# Shaping a minibinder for a Streptomyces Tat signal domain protein

A lone phenylalanine sits on a strand at this binding site, in a surface that mixes hydrophobic side chains with serines, aspartates and a histidine. It belongs to the target, a Tat pathway signal sequence domain protein from Streptomyces.

Target sequence: MSGVGPLEPGEGTRAWGTPDPDDPPRTGGLAHTPLARLYWRHRRAALTALTFALLLAGGGYLFATRQDAPQPRPQPPAPPYPSLVTDVSYLDAVAAPGDAGTRTFSFAVLVSVQSGPPVTVTGITQPYAGLSLTSEPRTPFRTRAGSAHKVVITMHVKECGKVPGNAGLPFLDVTLRNKRAIQVHSFILGPRYAQSLSQALQVACGNGSL

Starting minibinder: GVSFEFIEVPKKEILEKTAKQLLEFYKDDPELMVKAFEENIKRTPYFPGYKYEIRKEGNKYIVTVKPQ

Co-folded model of the target and the binder:
């Protein structure tokens, strides 16, 4: 079966021993009365044979066109899942916007998309219940393939008792959408982020030498 | 060196991305690396109704997925 839809090579053999239209005239074409009765019986057989031949020709045509259809056509590749082509990496701590006090920590990440359709970041969250998070730009925002956004994330310590004194496992949960899917992926930001977060939490909550 | 192997894991390429990041940052602390992977899976379940198991074979961490 060729690799294109219902196409069939122009092979000439549809039926071995193809009946020639000039094959013996079994239906000799005379309309005389006594032969008409015998012709009428053969006419019913001829009509039955013609009907059968039409069904076979139509079925064979449909089979031939169906047989051409199974060869797969090249299809455009499915777009990648957004989590596979999006990176979020830690850049560095940055100054918090405004006069945010000691309970606020800001850092920059780089959100980049390597390939495929544009990816929309619809949400950014983090694991600790005692922290709240905002971003600039605010979600949702979109990043095209080959491009990157610097995103400034600001965390605020709401409840020190619900945040570990040391930074734990340092990941950022990012909700990503493209034409193919919506996915949440936990990005591992690495030890520089863990250290910066731990230091910020110590300032906010726990190294309270007066 | 230290590596991950995934056996019959649906959408394993997503978990392979996470494993690559963990190896990049934490290959020299395998206990923290495995703990981070387990916490990552818990937070962003890619396969609802599945349980992940991780076992060590030499320097290789074998990840399997079973329905619960």

All structures and binding outcomes here were computed, and none was measured in an experiment.

The 68-residue binder met the target mainly through two helices. Below, residues numbered up to 68 are the binder's, and all higher numbers are the target's. Each candidate was made from the baseline, the best design so far, and compared with it.

## 1. Phe25Tyr, Ala36Ile and Tyr46Phe

In the first helix, Phe25 lay across the target from Ile188 to Pro191. In the second, Ala36 touched Leu169 and Tyr46 hydrogen-bonded to His185. Together, the changes were predicted to strengthen binding, and this candidate became the baseline.

Tyr25 covered Leu189 to Pro191, Ile36 reached Pro170 and Phe171, and Phe46 only grazed His185. Fuller hydrophobic packing at position 36 may have helped, although no change was tested alone.

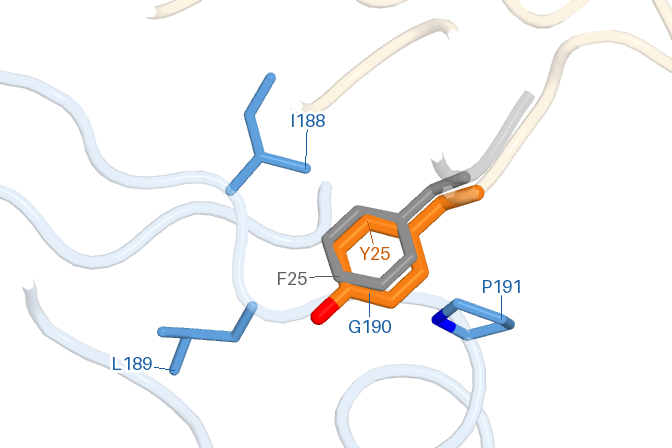
Phe25Tyr beside target residues Ile188 to Pro191, with the old side chain gray, the new one orange and the target's residues blue. The close-ups each come from a single predicted structure, whose polar contacts are dashed; the description keeps to bonds found in a majority of the models.

## 2. Glu13Pro, Asn40Pro and Arg43Lys

Glu13, in the first helix, rested against Leu84. In the second, Asn40 hydrogen-bonded to Ser186, while Arg43 lay against Pro127 and Phe171 and formed a salt bridge with Asp173. Computed binding went down sharply.

The binder shifted, and none of the new residues held a steady contact. Proline lacks a backbone amide hydrogen, so disturbed helices are a plausible cause.

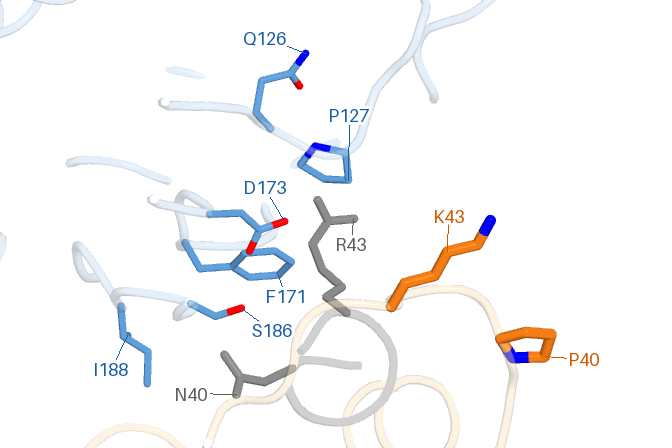
Arg43Lys and Asn40Pro near the target's Pro127, Phe171, Asp173 and Ser186.

## 3. Thr18Ala, Tyr25Met and Asn40Trp

Thr18, in the first helix, brushed His185 and Ile188. Tyr25 covered the Leu189 to Pro191 stretch, and Asn40 met Phe171 and Ser186. Predicted binding was about the same, so the baseline stayed.

Ala18 skimmed Ile188, and both Met25 and Trp40 added contact with it. Trp40 kept a hydrogen bond to the Ser186 backbone but not to its side chain. Gains and losses may have cancelled.

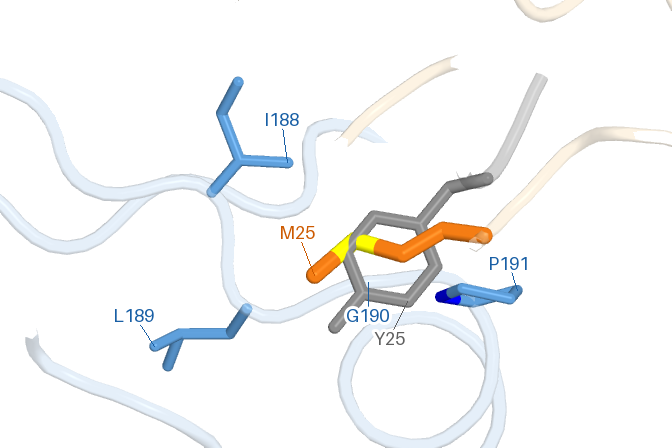
Tyr25Met beside the target's Ile188, Leu189, Gly190 and Pro191.

## 4. Leu22Phe and Tyr25Met

Leu22 sat against Ile188, one helical turn from Tyr25 and its contacts with Leu189 to Pro191. The pair was predicted to weaken binding greatly.

Phe22 met Leu169 instead, the binder moved, and Gln21 lost its hold on Ile188. Since Met25 had appeared in a neutral candidate, the bulky ring at position 22 is the likelier cause.

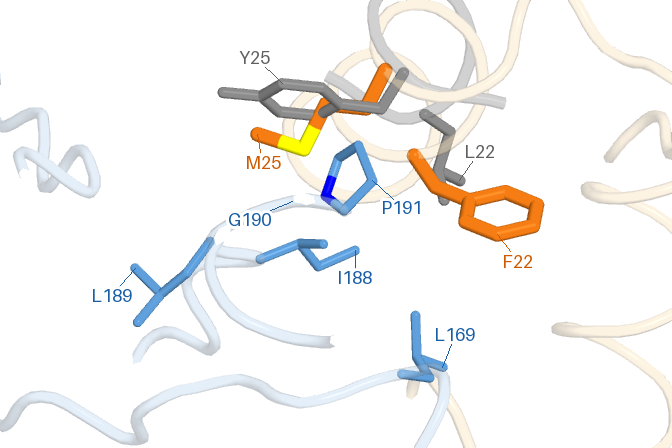
Tyr25Met and Leu22Phe with the target's Leu169 and Ile188 to Pro191.

## 5. Tyr25His and Tyr26Val

These neighboring tyrosines both touched Pro191, with Tyr25 also on Leu189 and Gly190, and Tyr26 on Pro170. A large drop in computed binding followed.

His25 reached only Ile188 and Gly190, and Val26 made no lasting contact. The smaller side chains probably left the target's prolines uncovered.

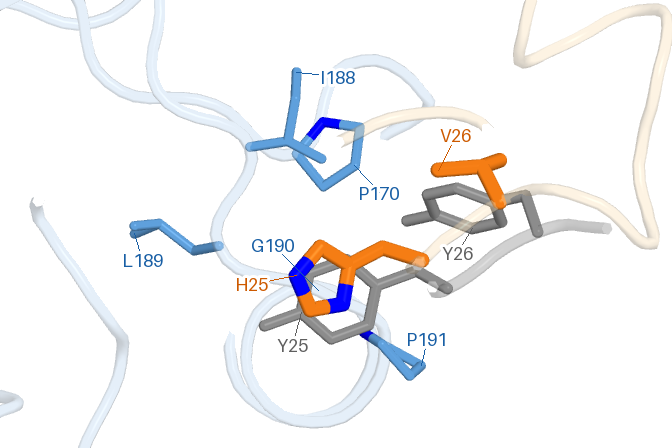
Tyr25His and Tyr26Val near the target's Pro170 and Ile188 to Pro191.

## 6. Pro48Glu

Pro48, in the second helix, had no stable contact with the target. Computed binding went up, and Glu48 was carried forward.

The glutamate had no steady partner either, though nearby Pro45 now touched Val184. Removing a proline may have let the helix settle, but the contacts explain little.

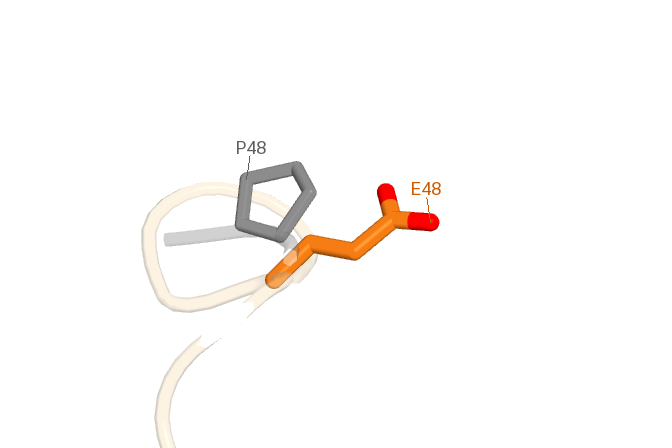
Pro48Glu, with no target residue close enough to be drawn.

## 7. Arg43Glu

Arg43 paired with Asp173 while lying against Pro127 and Phe171. Reversing its charge was predicted to weaken binding severely.

Glu43 hardly reached Pro127, the binder shifted, and Ile36 and Glu39 came away from Phe171. Repulsion from Asp173 probably replaced the former attraction.

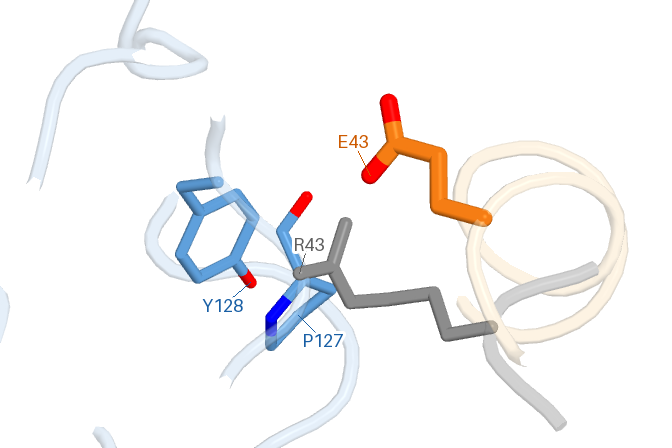
Arg43Glu near the target's Pro127 and Tyr128, with the old binder laid onto the new pose.

## 8. Ile14Thr and Pro45Ala

Ile14, in the first helix, leaned on Leu84, and Pro45, in the second, on Val184. This candidate was predicted to strengthen binding, and both changes entered the baseline.

Thr14 hydrogen-bonded to Ser83 and the Leu84 backbone and touched His185, while Ala45 had no regular partner. The binder's loop residue Lys11 gained hydrogen bonds to His185 and the Val184 backbone. A small hydroxyl side chain seems suited to this polar spot, though either change could have contributed.

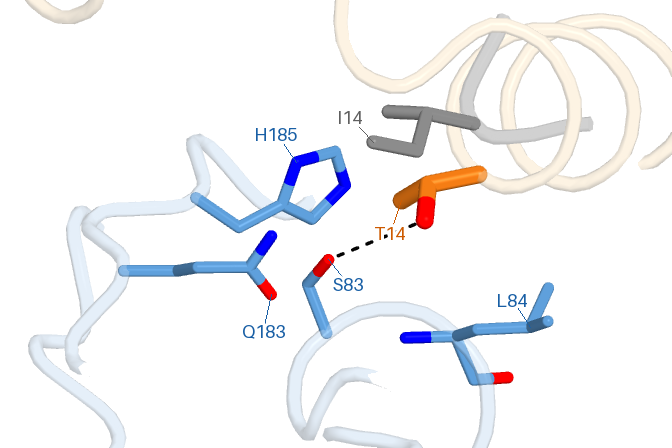
Ile14Thr among the target's Ser83, Leu84, Gln183 and His185.

## 9. Glu48Lys

Glu48 now made only glancing contact with Val184. With lysine there, computed binding went down.

Lys48 found no steady partner, and hydrogen bonds from Lys11 to Val184 and His185, and from Thr14 to Ser83, disappeared. The charge presumably acted indirectly.

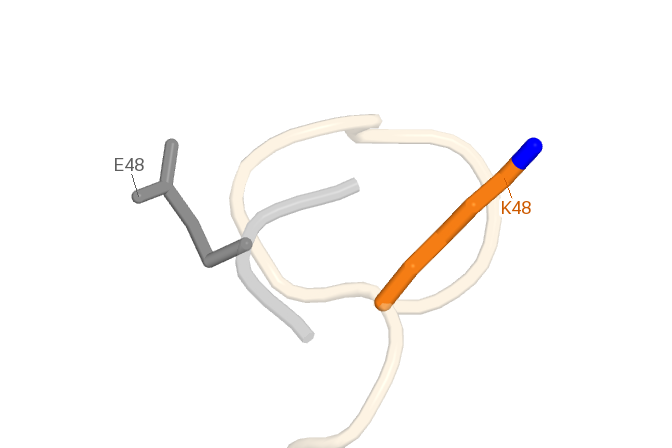
Glu48Lys, with the old binder laid onto the new pose and no target residue near enough to draw.

## 10. Thr18Ile and Glu39Leu

Thr18 hydrogen-bonded to His185 and touched Ile188, while Glu39, in the second helix, lay against Leu169 and Phe171. These hydrophobic replacements were predicted to weaken binding.

Ile18 touched His185 without a hydrogen bond, and Leu39 kept only Phe171. Losing the threonine hydroxyl may account for part of the decline.

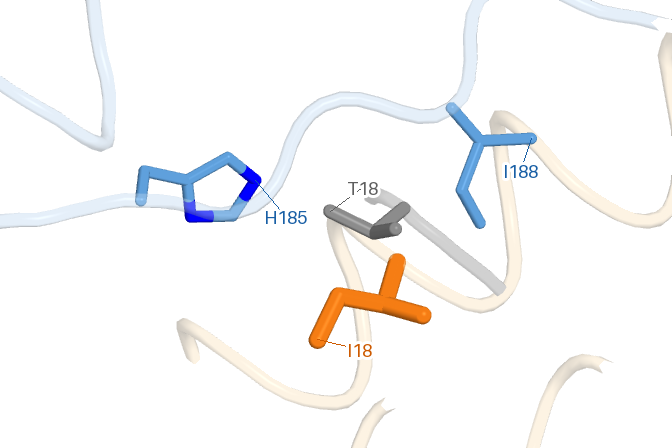
Thr18Ile beside the target's His185 and Ile188.

## 11. Glu13Asp, Lys17Leu and Tyr26Leu

Along the first helix, Glu13 touched Leu84 and Tyr26 covered Gly190 and Pro191. Lys17 formed a salt bridge with Asp87 and hydrogen-bonded to the backbone of Leu84 and Thr86. Computed binding fell steeply.

The binder could not be placed reliably, so its new contacts are unknown. Leucine cannot reproduce the polar interactions of Lys17, which is one possible reason.

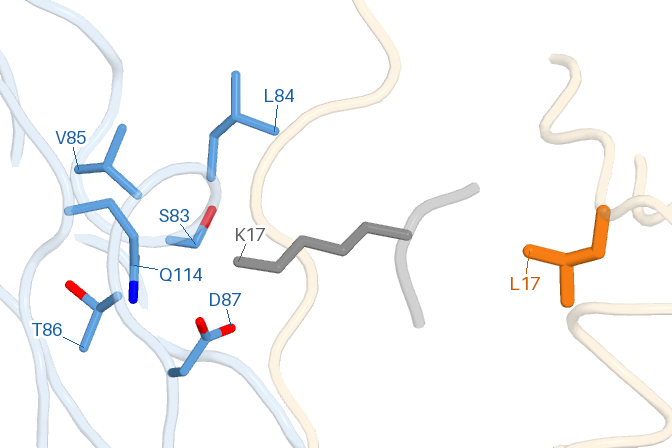
Lys17Leu near target residues Ser83 to Asp87, with the variant laid onto the earlier design's pose.

## 12. Asn40Trp and Arg43Phe

Asn40 touched Phe171 and Ile188 and hydrogen-bonded to Ser186, and Arg43 bridged to Asp173. The prediction was for much weaker binding.

Trp40 still hydrogen-bonded to Ser186. Phe43 met Pro127 and Leu169 but could form no salt bridge, suggesting that aromatic packing was a poor substitute for the charge pair.

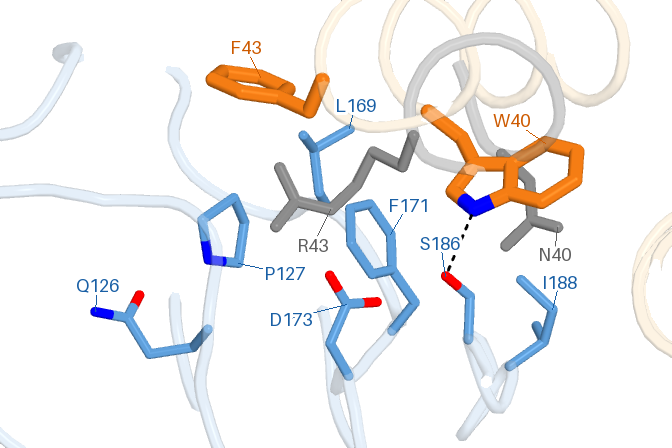
Arg43Phe and Asn40Trp with the target's Pro127, Leu169, Phe171, Asp173 and Ser186.

## 13. Ile36Lys

Ile36 nestled against Pro170 and Phe171. This single change was predicted to weaken binding drastically.

No dependable bound arrangement emerged. Burying a charge against this hydrophobic patch would probably be costly.

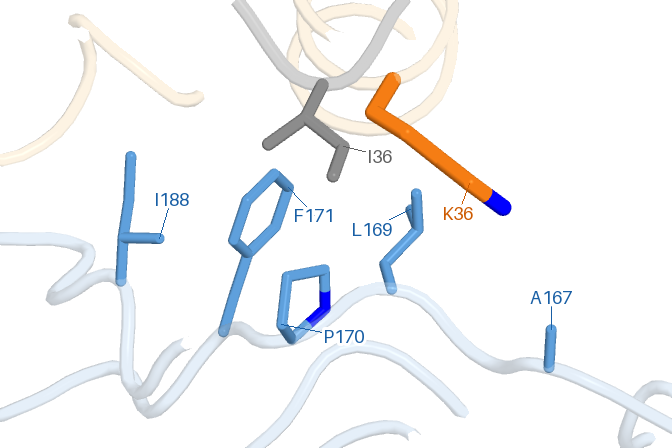
Ile36Lys near the target's Leu169, Pro170 and Phe171, with the variant laid onto the earlier design's pose.

## 14. Glu48Arg

Glu48 sat at the fringe of the interface, just brushing Val184. Arginine sent computed binding far down.

Arg48 held no steady contact, and Lys11 and Thr14 lost the same hydrogen bonds as with Lys48. Both results suggest that positive charge is unwelcome here, though direct contacts do not show why.

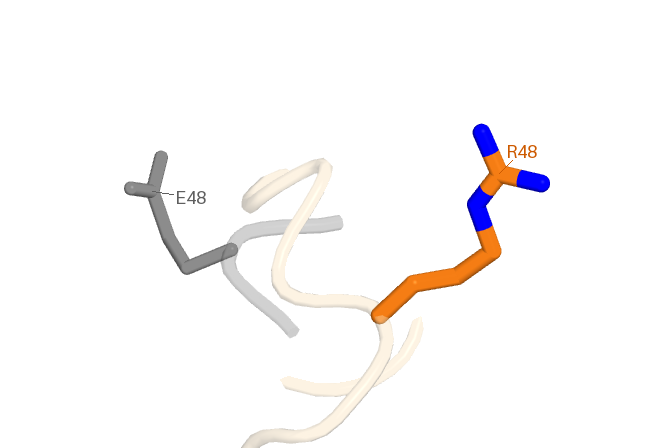
Glu48Arg, with the old binder laid onto the new pose and no target residue within drawing range.

## 15. Tyr26Thr and Ile36Thr

Tyr26 covered Gly190 and Pro191, and Ile36 covered Pro170 and Phe171. Binding was predicted to weaken greatly.

The binder moved, leaving Thr26 just within reach of Leu169. Thr36 touched Leu169 and Phe171 and hydrogen-bonded to the Leu169 backbone. That bond apparently could not repay the loss of hydrophobic bulk.

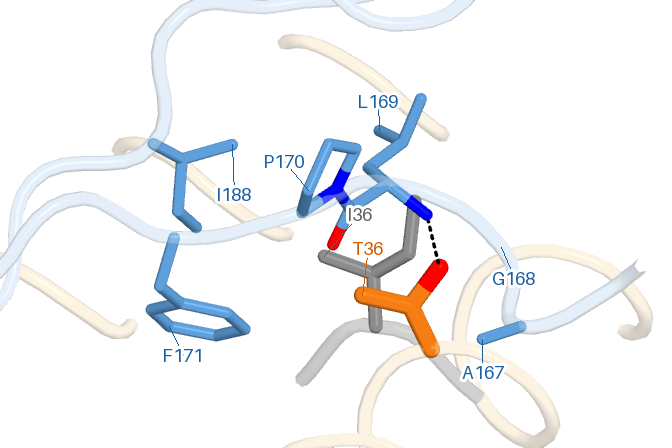
Ile36Thr beside target residues Ala167 to Phe171 and Ile188.

## 16. Arg43Lys and Phe47Leu

Arg43 engaged Pro127, Phe171 and Asp173, while Phe47, a turn along the helix, lay against Asp173 and Val184. Computed binding dropped a long way.

Lys43 kept the salt bridge but lost the packing, and Leu47 scarcely reached Val184. Charge alone therefore seems insufficient in this region, although the effects of the changes cannot be separated.

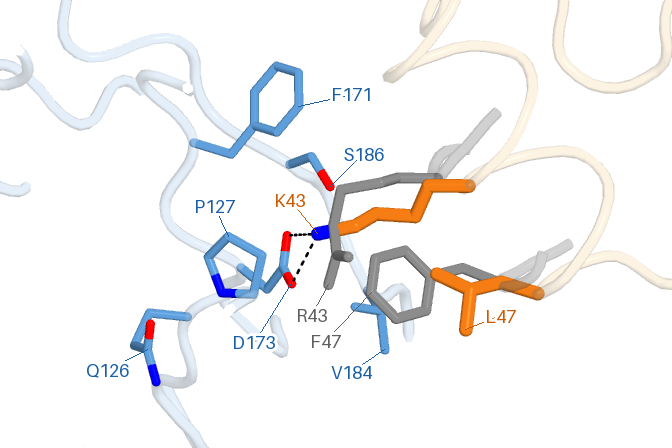
Arg43Lys and Phe47Leu with the target's Pro127, Phe171, Asp173 and Val184.

## 17. Asn40Trp

Asn40 touched Phe171 and Ile188 and hydrogen-bonded to the backbone and side chain of Ser186. On its own, tryptophan was predicted to weaken binding.

Trp40 kept the packing and the backbone bond but lost the side-chain bond, and Lys11 and Thr14 also lost hydrogen bonds. The compact amide probably fits better. In candidate 3, the accompanying changes or the earlier baseline may have masked this cost.

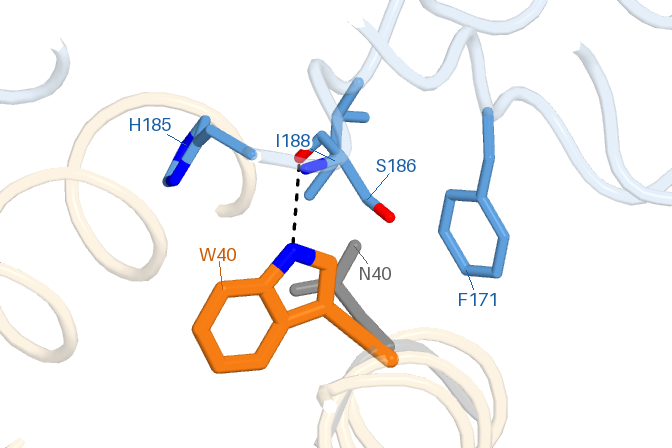
Asn40Trp among the target's Phe171, His185, Ser186 and Ile188.

## The resulting design and what the target favors

Candidate 8 was the best overall, with far stronger predicted binding than the start. It carried Ile14Thr, Phe25Tyr, Ala36Ile, Pro45Ala, Tyr46Phe and Pro48Glu.

Final sequence: GVSFEFIEVPKKETLEKTAKQLLEYYKDDPELMVKIFEENIKRTAFFEGYKYEIRKEGNKYIVTVKPQ

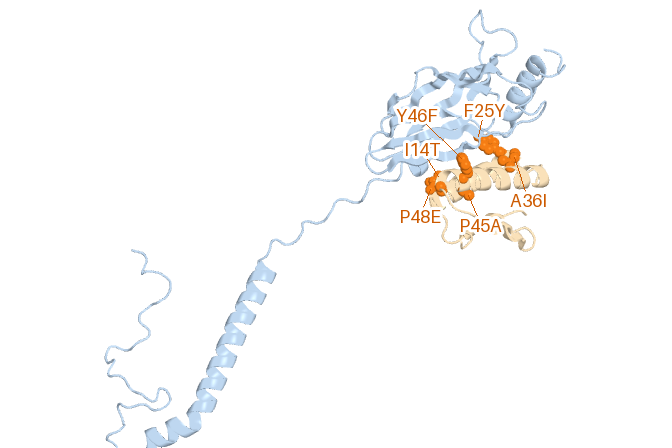
The final complex, with the target pale blue, the binder pale orange and the side chains that differ from the start as orange spheres.

On the first helix, the predictions favor a polar end and a hydrophobic end. Thr14, Lys17 and Thr18, joined by loop residue Lys11, supplied polar partners for the target's Ser83 to Asp87 stretch and His185. Leu22 and the tyrosines at 25 and 26 covered Ile188 to Pro191. These preferences rest on combined changes, so they are less certain individually.

On the second helix, they favor hydrophobic isoleucine at 36 against Pro170 and Phe171, asparagine at 40 for Ser186, and arginine at 43, which both packed against the target and paired with Asp173. An aromatic ring at 47 may help, and glutamate was preferred at 48. They argue against a charge at 36, an acid at 43 and a positive residue at 48, and more tentatively against prolines within the contact helices, extra bulk at 22 and smaller side chains at 26.